Interviewer: The target is a bacterial HicA family toxin, from a type II toxin-antitoxin system. What are the two starting sequences?

Designer: Both are numbered sequentially along the chain.
Target: MARRFSRKSKDLLKALRRLGYTLHRGRGDHTKVLFIAPCADGSDFKFSFPVDRGEIPEGTFRAMLNQAGGLNEEQLLGALEGTFTETDYRALIASRTRTELLRLTMGRRFRS
Starting nanobody: EVQLVESGGGLVQAGGSLRLSCVASGITLGETVHAWYRQPPGNERDWVATIVKTVTKYADSVKGRFTVSRDNAKNTLYLQMNSLEPEDTATYYCWDWGHKIWGQGTLVTVSS

Structure prediction before any mutation:
């Protein structure tokens, strides 16, 4: 039976920090997360999005997975458990072209 | 002590093929992200291909003609170059993202 990641902002932020994100105070009650890593051609790609306090609605959570370069729930659980590391995450990003990452992350802007 | 040594460069006629090798020492190639870059005479270093575990990505200019592969038993990264064109003339470099090291390069000259 597949395990589900808790959609609480505190758990998501904890997982993202373990993957190498820095957390910054956003406007109001949200936290802005930031991560920079090279994609397949070696150029840096910036991942940044807000995380509102509390429980994250399902649709917003799915958009955040895409904003992080195409993560899934198993990888987020692995981040909390130490089985999916920052090195693994950087390798995931490096396996994607800039065009692929733009397609994944621009979808959130369209949906919000 | 981490080293990357490229070999296999040389002079080849247009339409020909050549296989470059990058032998790694001090690291295991399967554990990090590796790439091939090239520097045409008088130009900047351009990305050619990246390999992450089993996922490979290519610059548009070489897609379909070049193949990157890895032999873990020999700790060697390969670049198979087919249908070579004069614009493929460059010094080819192996790059290890994890340790941020370059090889010395191997020169490929494609004559018309």
């Amino acid at each position: 039976m597949a395990r589900r990641f808790s959609r609480k902002s505190k758990d998501l932020l904890k997982a993202l920090r373990r993957l190498g994100y820095t957390l910054h105070r956003g406007r109001g009650d949200h936290t802005k997360v930031l991560f920079i890593a090279p994609c397949a051609d070696g150029s840096d790609f910036k991942f940044s999005f807000p995380v509102d306090r509390g429980e994250i609605p399902e649709g917003t959570f799915r958009a955040m997975l895409n904003q992080a370069g195409g993560l899934n729930e198993e990888q987020l659980l692995g981040a909390l458990e130490g089985t999916f590391t920052e090195t693994d995450y950087r390798a995931l990003i490096a396996s994607r072209t800039r065009t692929e990452l733009l397609r994944l992350t621009m979808g959130r802007r369209f949906r919000s | 002590e981490v080293q990357l040594v490229e070999s296999g460069g040389g002079l080849v006629q247009a339409g020909g093929s050549l296989r470059l090798s990058c032998v790694a020492s001090g690291i295991t190639l399967g554990e990090t992200v590796h790439a091939w870059y090239r520097q045409p005479p008088g130009n900047e270093r351009d990305w050619v291909a990246t390999i992450v575990k089993t996922v490979t990505k290519y610059a548009d200019s070489v897609k379909g003609r070049f193949t990157v592969s890895r032999d873990n038993a020999k700790n060697t990264l390969y670049l198979q170059m087919n249908s070579l064109e004069p614009e493929d003339t460059a010094t080819y470099y192996c790059w290890d993202w994890g340790h941020k090291i370059w090889g010395q390069g191997t020169l490929v000259t494609v004559s018309s």
Everything here is computed: the structures are predicted, and each verdict rests on a prediction model's score for the interface, not on an assay.

Interviewer: The first step is V33A/T50P/V52I/K57Y, one swap in CDR1 and three in CDR2. Classify its effect on interface affinity: enhancing, neutral or detrimental?

Designer: Detrimental, by a large margin, in the prediction. In the working design, V33 and V52 rest against the target's A91 and A94, V52 also reaches S95, and T50's side chain hydrogen-bonds to A40's backbone. K57 touches A40, S95 and T97 and forms a salt bridge with E100. The model can't place the variant reliably, so its new contacts are unreadable. Proline can't offer threonine's hydroxyl, which may contribute, but four swaps together leave the blame unassigned. The working design stays as it was.

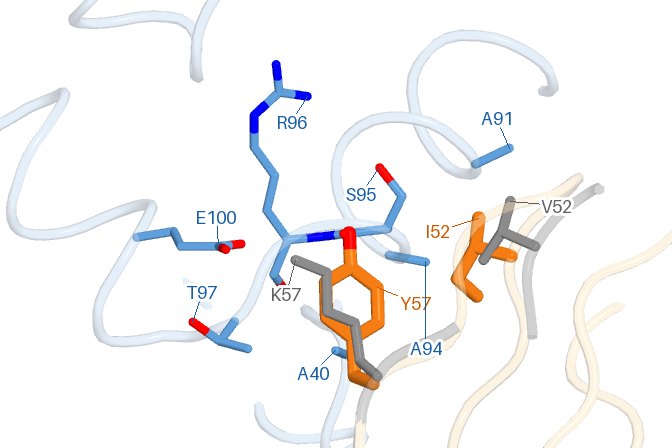
K57Y and V52I near the target's A40, A91, A94, S95 and E100, laid onto the earlier pose, with old side chains gray, new ones orange and target residues blue. Dashes in these pictures mark polar contacts in a single prediction; the description keeps to bonds found in a majority of the models.

Interviewer: Next, K57G alone, in CDR2. What does it do to binding?

Designer: It is predicted to weaken binding severely. K57 lies along the target's A40, S95 and T97 and pairs its positive charge with E100. Glycine has no side chain to do either job, which probably explains the loss, though the variant's own pose is too uncertain to inspect. K57 stays.

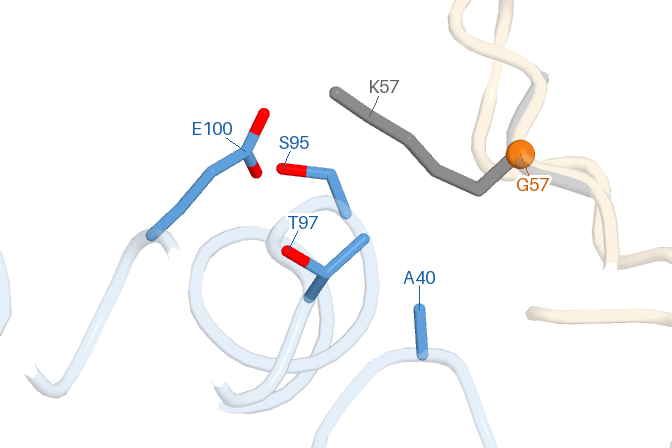
K57G beside the target's A40, S95, T97 and E100, laid onto the earlier pose.

Interviewer: Now V33A/K53R/W97L/G98W, spanning all three CDRs. Does the variant hold on to the target more tightly?

Designer: Seemingly yes, the model predicts. Before, K53 and G98 have no steady target contact, while W97 covers P38, C39, A40, G42 and A94. Afterwards R53 forms a salt bridge with D88 and lies on A91, and W98 spreads over P38, T87, R90 and A91. L97 keeps only P38 and G42, A33 just grazes A94, and K57 loses T97. K100, itself unchanged, gains a salt bridge with D44. The new charge pairing and aromatic surface may outweigh the losses, but no single swap can claim the gain. All four go into the working design.

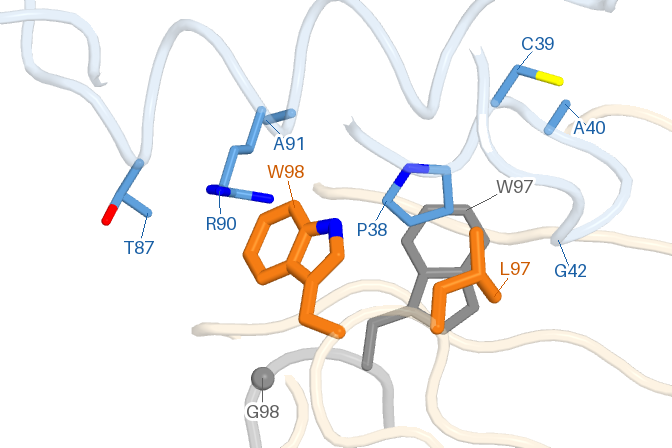
W97L and G98W in CDR3, with the target's P38, C39, A40, G42, T87, R90 and A91.

Interviewer: On that design, R53Y in CDR2. Enhancing, neutral or detrimental?

Designer: Detrimental, according to the prediction. Y53 still touches A91 and makes a hydrogen bond to D88, but the salt bridge is gone. Tyrosine carries no positive charge to match the aspartate, a likely reason for the drop. R53 is kept.

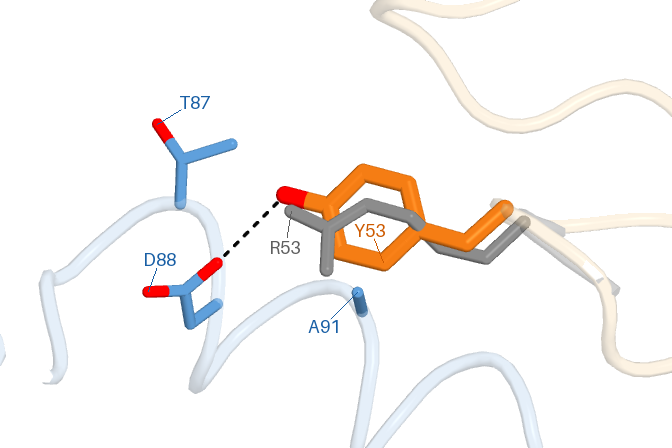
R53Y facing the target's T87, D88 and A91.

Interviewer: W98Y, in CDR3. What does that do to binding?

Designer: It weakens binding, in the model's estimate. W98 covers P38, T87, R90 and A91. Y98 rests only on R90, though its side chain gains hydrogen bonds to the backbone of R90 and A91. Tyrosine's smaller aromatic surface probably costs more than those bonds return. W98 remains.

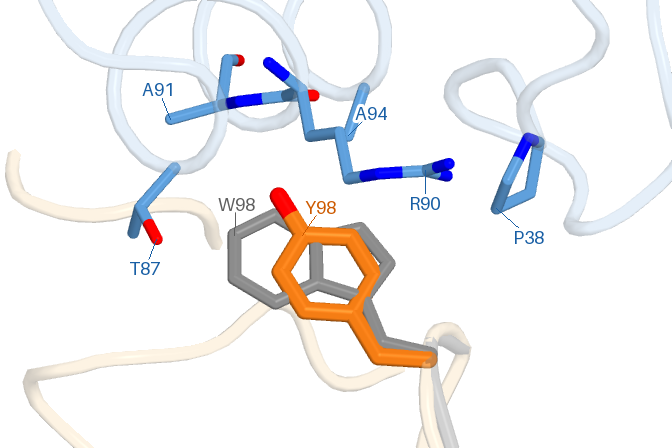
W98Y against the target's P38, T87, R90, A91 and A94.

Interviewer: A33S, in CDR1: does this variant grip the target more tightly?

Designer: Seemingly not; its grip is predicted to loosen a great deal. Yet the contacts look alike: A33 and S33 each make only a slight touch on A94. Serine adds a polar group near an apolar residue, but the contacts don't explain so large a fall. A33 stays in the working design.

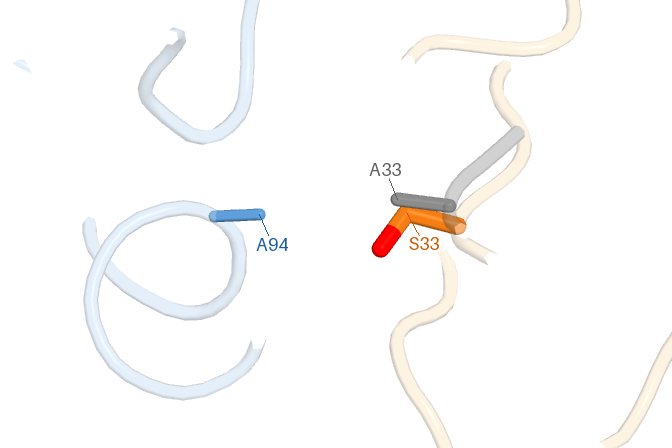
A33S near the target's A94.

Interviewer: Then T50S/V52S/R53N/K57R, all in CDR2. How would you classify the effect?

Designer: Detrimental, and strongly so, as predicted. The working design has T50 bonded to A40's backbone, V52 against A91, A94 and S95, R53 paired with D88, and K57 paired with E100. No trustworthy pose emerges for the variant. Asparagine lacks arginine's charge for D88, which may be part of it, but the four effects can't be separated. None of the swaps is adopted.

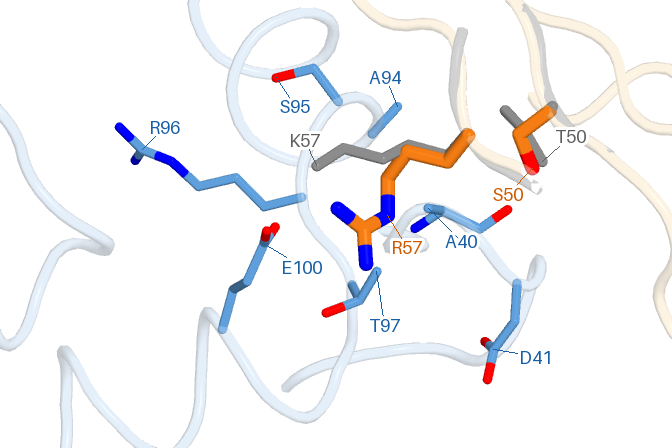
K57R and T50S near the target's A40, D41, S95, T97 and E100, laid onto the earlier pose.

Interviewer: H34T, in CDR1, beside A33. What happens to binding?

Designer: The prediction is that it strengthens. Neither H34 nor T34 has a steady contact with the target, so the contacts give no reason. An indirect effect within the nanobody is possible, but that is a guess. T34 joins the working design.

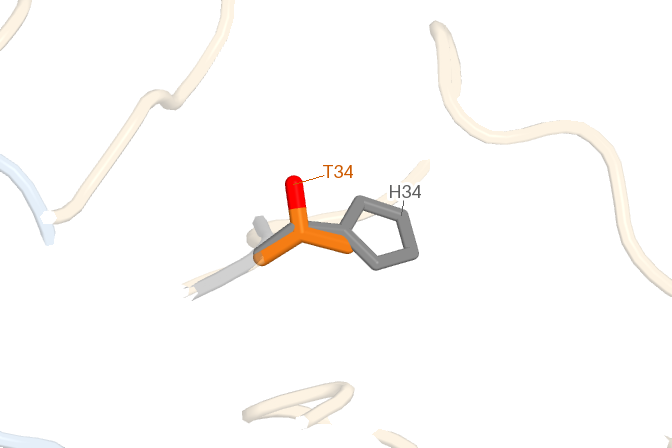
H34T in CDR1, with no target residue close enough to be drawn.

Interviewer: With T34 in place, the step is T50I/R53N/V55Q in CDR2 plus K100Y in CDR3. Is the hold any tighter?

Designer: Seemingly not; a much looser grip is predicted. Two salt bridges are at stake, R53 with D88 and K100 with D44, along with T50's bond to A40's backbone and V55's contact with S95. The variant has no dependable pose. Removing two positive charges that face acidic residues is a plausible cause, though the step can't isolate it. The working design is unchanged.

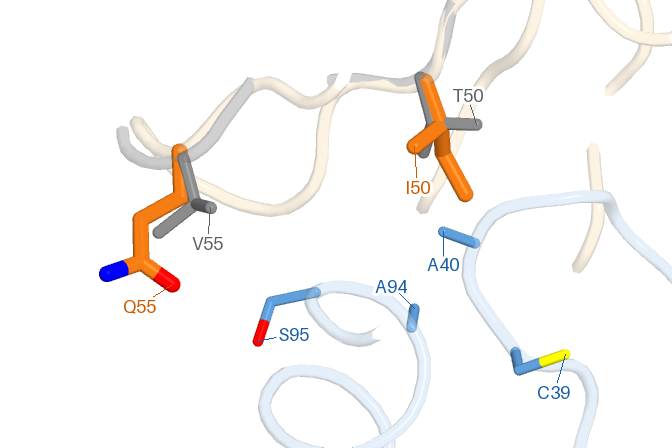
T50I and V55Q near the target's C39, A40, A94 and S95, laid onto the earlier pose.

Interviewer: V55P by itself, in CDR2: enhancing, neutral or detrimental?

Designer: Detrimental, with a large predicted loss. V55 has one modest contact, against the target's S95, and the variant can't be placed with confidence. Proline is more rigid than valine, so it may disturb the loop rather than merely lose that contact. V55 stays.

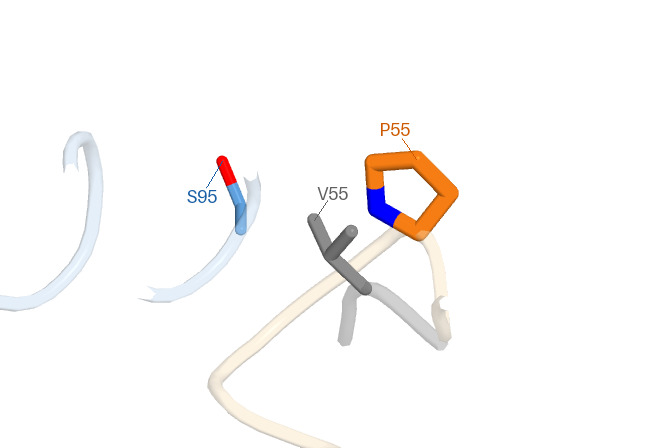
V55P near the target's S95.

Interviewer: V52I/R53V in CDR2 with W95F/L97F in CDR3. What does this combination do to binding?

Designer: It weakens it badly, the model predicts. V52 sits on A91, A94 and S95, R53 pairs with D88, W95 brushes G42, and L97 touches P38 and G42. The variant's pose is too unsure to compare. R53V gives up the charge facing D88, a likely contributor, but the other three swaps may matter too. All four residues revert.

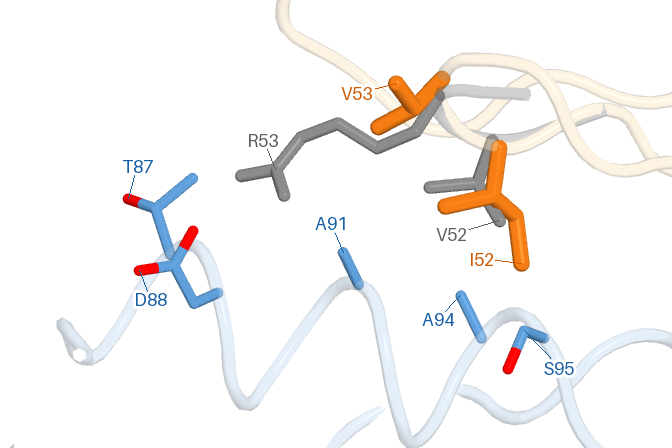
V52I and R53V near the target's T87, D88, A91, A94 and S95, laid onto the earlier pose.

Interviewer: T28I, in CDR1. Does it tighten the hold?

Designer: Seemingly not; the predicted grip stays about the same. Neither T28 nor I28 has a steady target contact, which fits the flat result. The working design keeps T28.

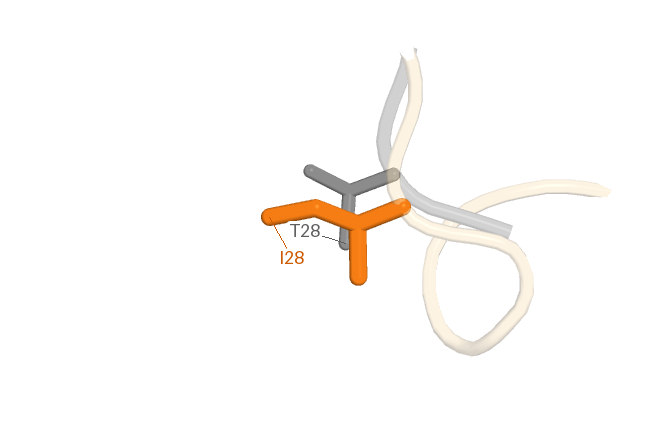
T28I in CDR1, with no target residue close enough to be drawn.

Interviewer: W95S, in CDR3. How do you classify this one?

Designer: Enhancing, in the prediction. W95 only grazes the target's G42, and the new serine has no steady contact at all. L97 also loses P38, keeping G42. With contacts shrinking while the prediction improves, the interface doesn't explain the gain. Losing a bulky, little-used aromatic may help indirectly. The swap is carried forward.

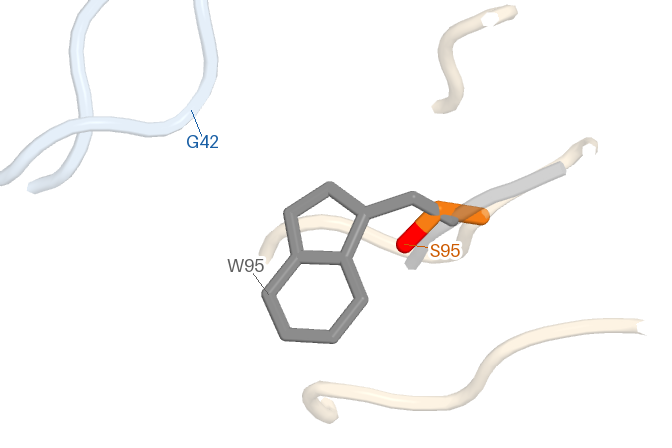
W95S near the target's G42.

Interviewer: Back to CDR1 with A33L. What does it do to binding?

Designer: It is predicted to weaken it greatly, even though L33 touches more of the target, reaching P38 as well as A94. Leucine is much larger than alanine, so crowding is a reasonable suspicion. A33 is retained.

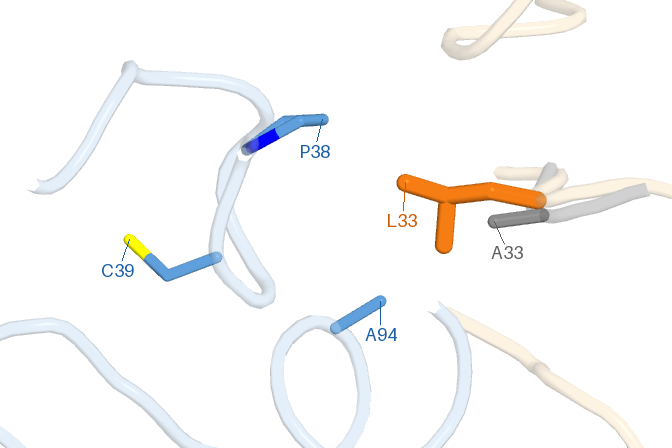
A33L near the target's P38, C39 and A94.

Interviewer: K57Y, now on its own. Does this variant hold on more tightly?

Designer: Seemingly not; its grip loosens sharply in the prediction. Y57 still lies on A40, S95 and T97, and its side chain even gains a hydrogen bond to S95's backbone. What disappears is the salt bridge with E100, so the missing positive charge is the likeliest reason. K57 stays put.

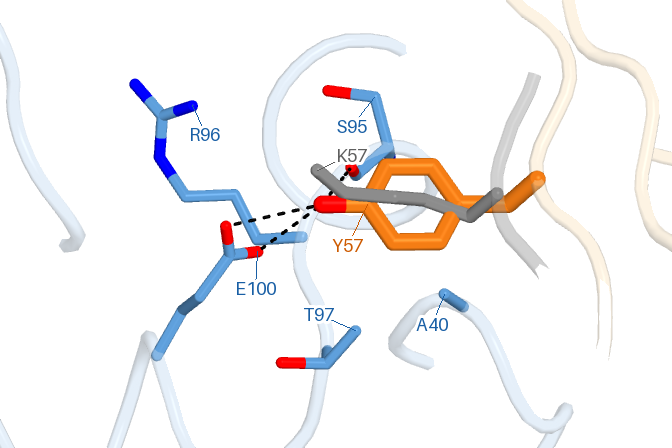
K57Y beside the target's A40, S95, R96, T97 and E100.

Interviewer: And T50F/V55S/K57Y in CDR2 with W98I in CDR3: enhancing, neutral or detrimental?

Designer: Detrimental, again by a wide predicted margin. The working design has T50 bonded to A40's backbone, V55 on S95, K57 paired with E100, and W98 over P38, T87, R90 and A91. The variant yields no reliable pose. K57Y alone is already predicted to be very costly, so it may account for much of this, but the other shares are unknown. Nothing is carried forward.

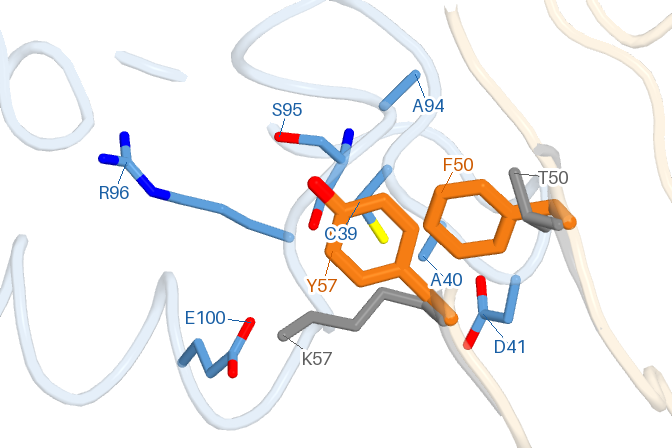
K57Y and T50F near the target's C39, A40, D41, S95 and E100, laid onto the earlier pose.

Interviewer: So which design finishes best?

Designer: The one carrying V33A/H34T/K53R/W95S/W97L/G98W, predicted to be far better than the start.
Final nanobody: EVQLVESGGGLVQAGGSLRLSCVASGITLGETATAWYRQPPGNERDWVATIVRTVTKYADSVKGRFTVSRDNAKNTLYLQMNSLEPEDTATYYCSDLWHKIWGQGTLVTVSS

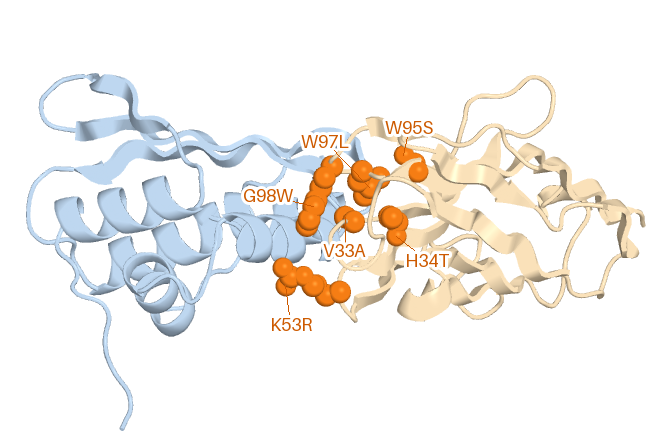
The whole final complex, target pale blue and nanobody pale orange, with the side chains that differ from the start as orange spheres.

Interviewer: What does this target want from a binder?

Designer: The predictions favor positive charge opposite its acidic residues: K57 for E100, R53 for D88 and K100 for D44. The evidence is firmest at 57, where glycine and tyrosine each fail alone, and at 53, where tyrosine falls short. K100 is changed only within a group.

They also favor a broad aromatic at 98, over P38, T87, R90 and A91; tyrosine there is weaker. Position 33 wants to be small and apolar, since serine and leucine both lose heavily. V52 suits the A91 and A94 surface, and T50 bonds to A40's backbone, but their replacements are tested only in groups. Framework residues Y37 and W47, whose side chains bond to the backbone of D41 and A40, are never varied.

What to avoid is proline at 55, lost charge at 53 or 57, and bulk at 33. Contact counting has limits too: H34T and W95S are predicted to help without adding any contact to the target.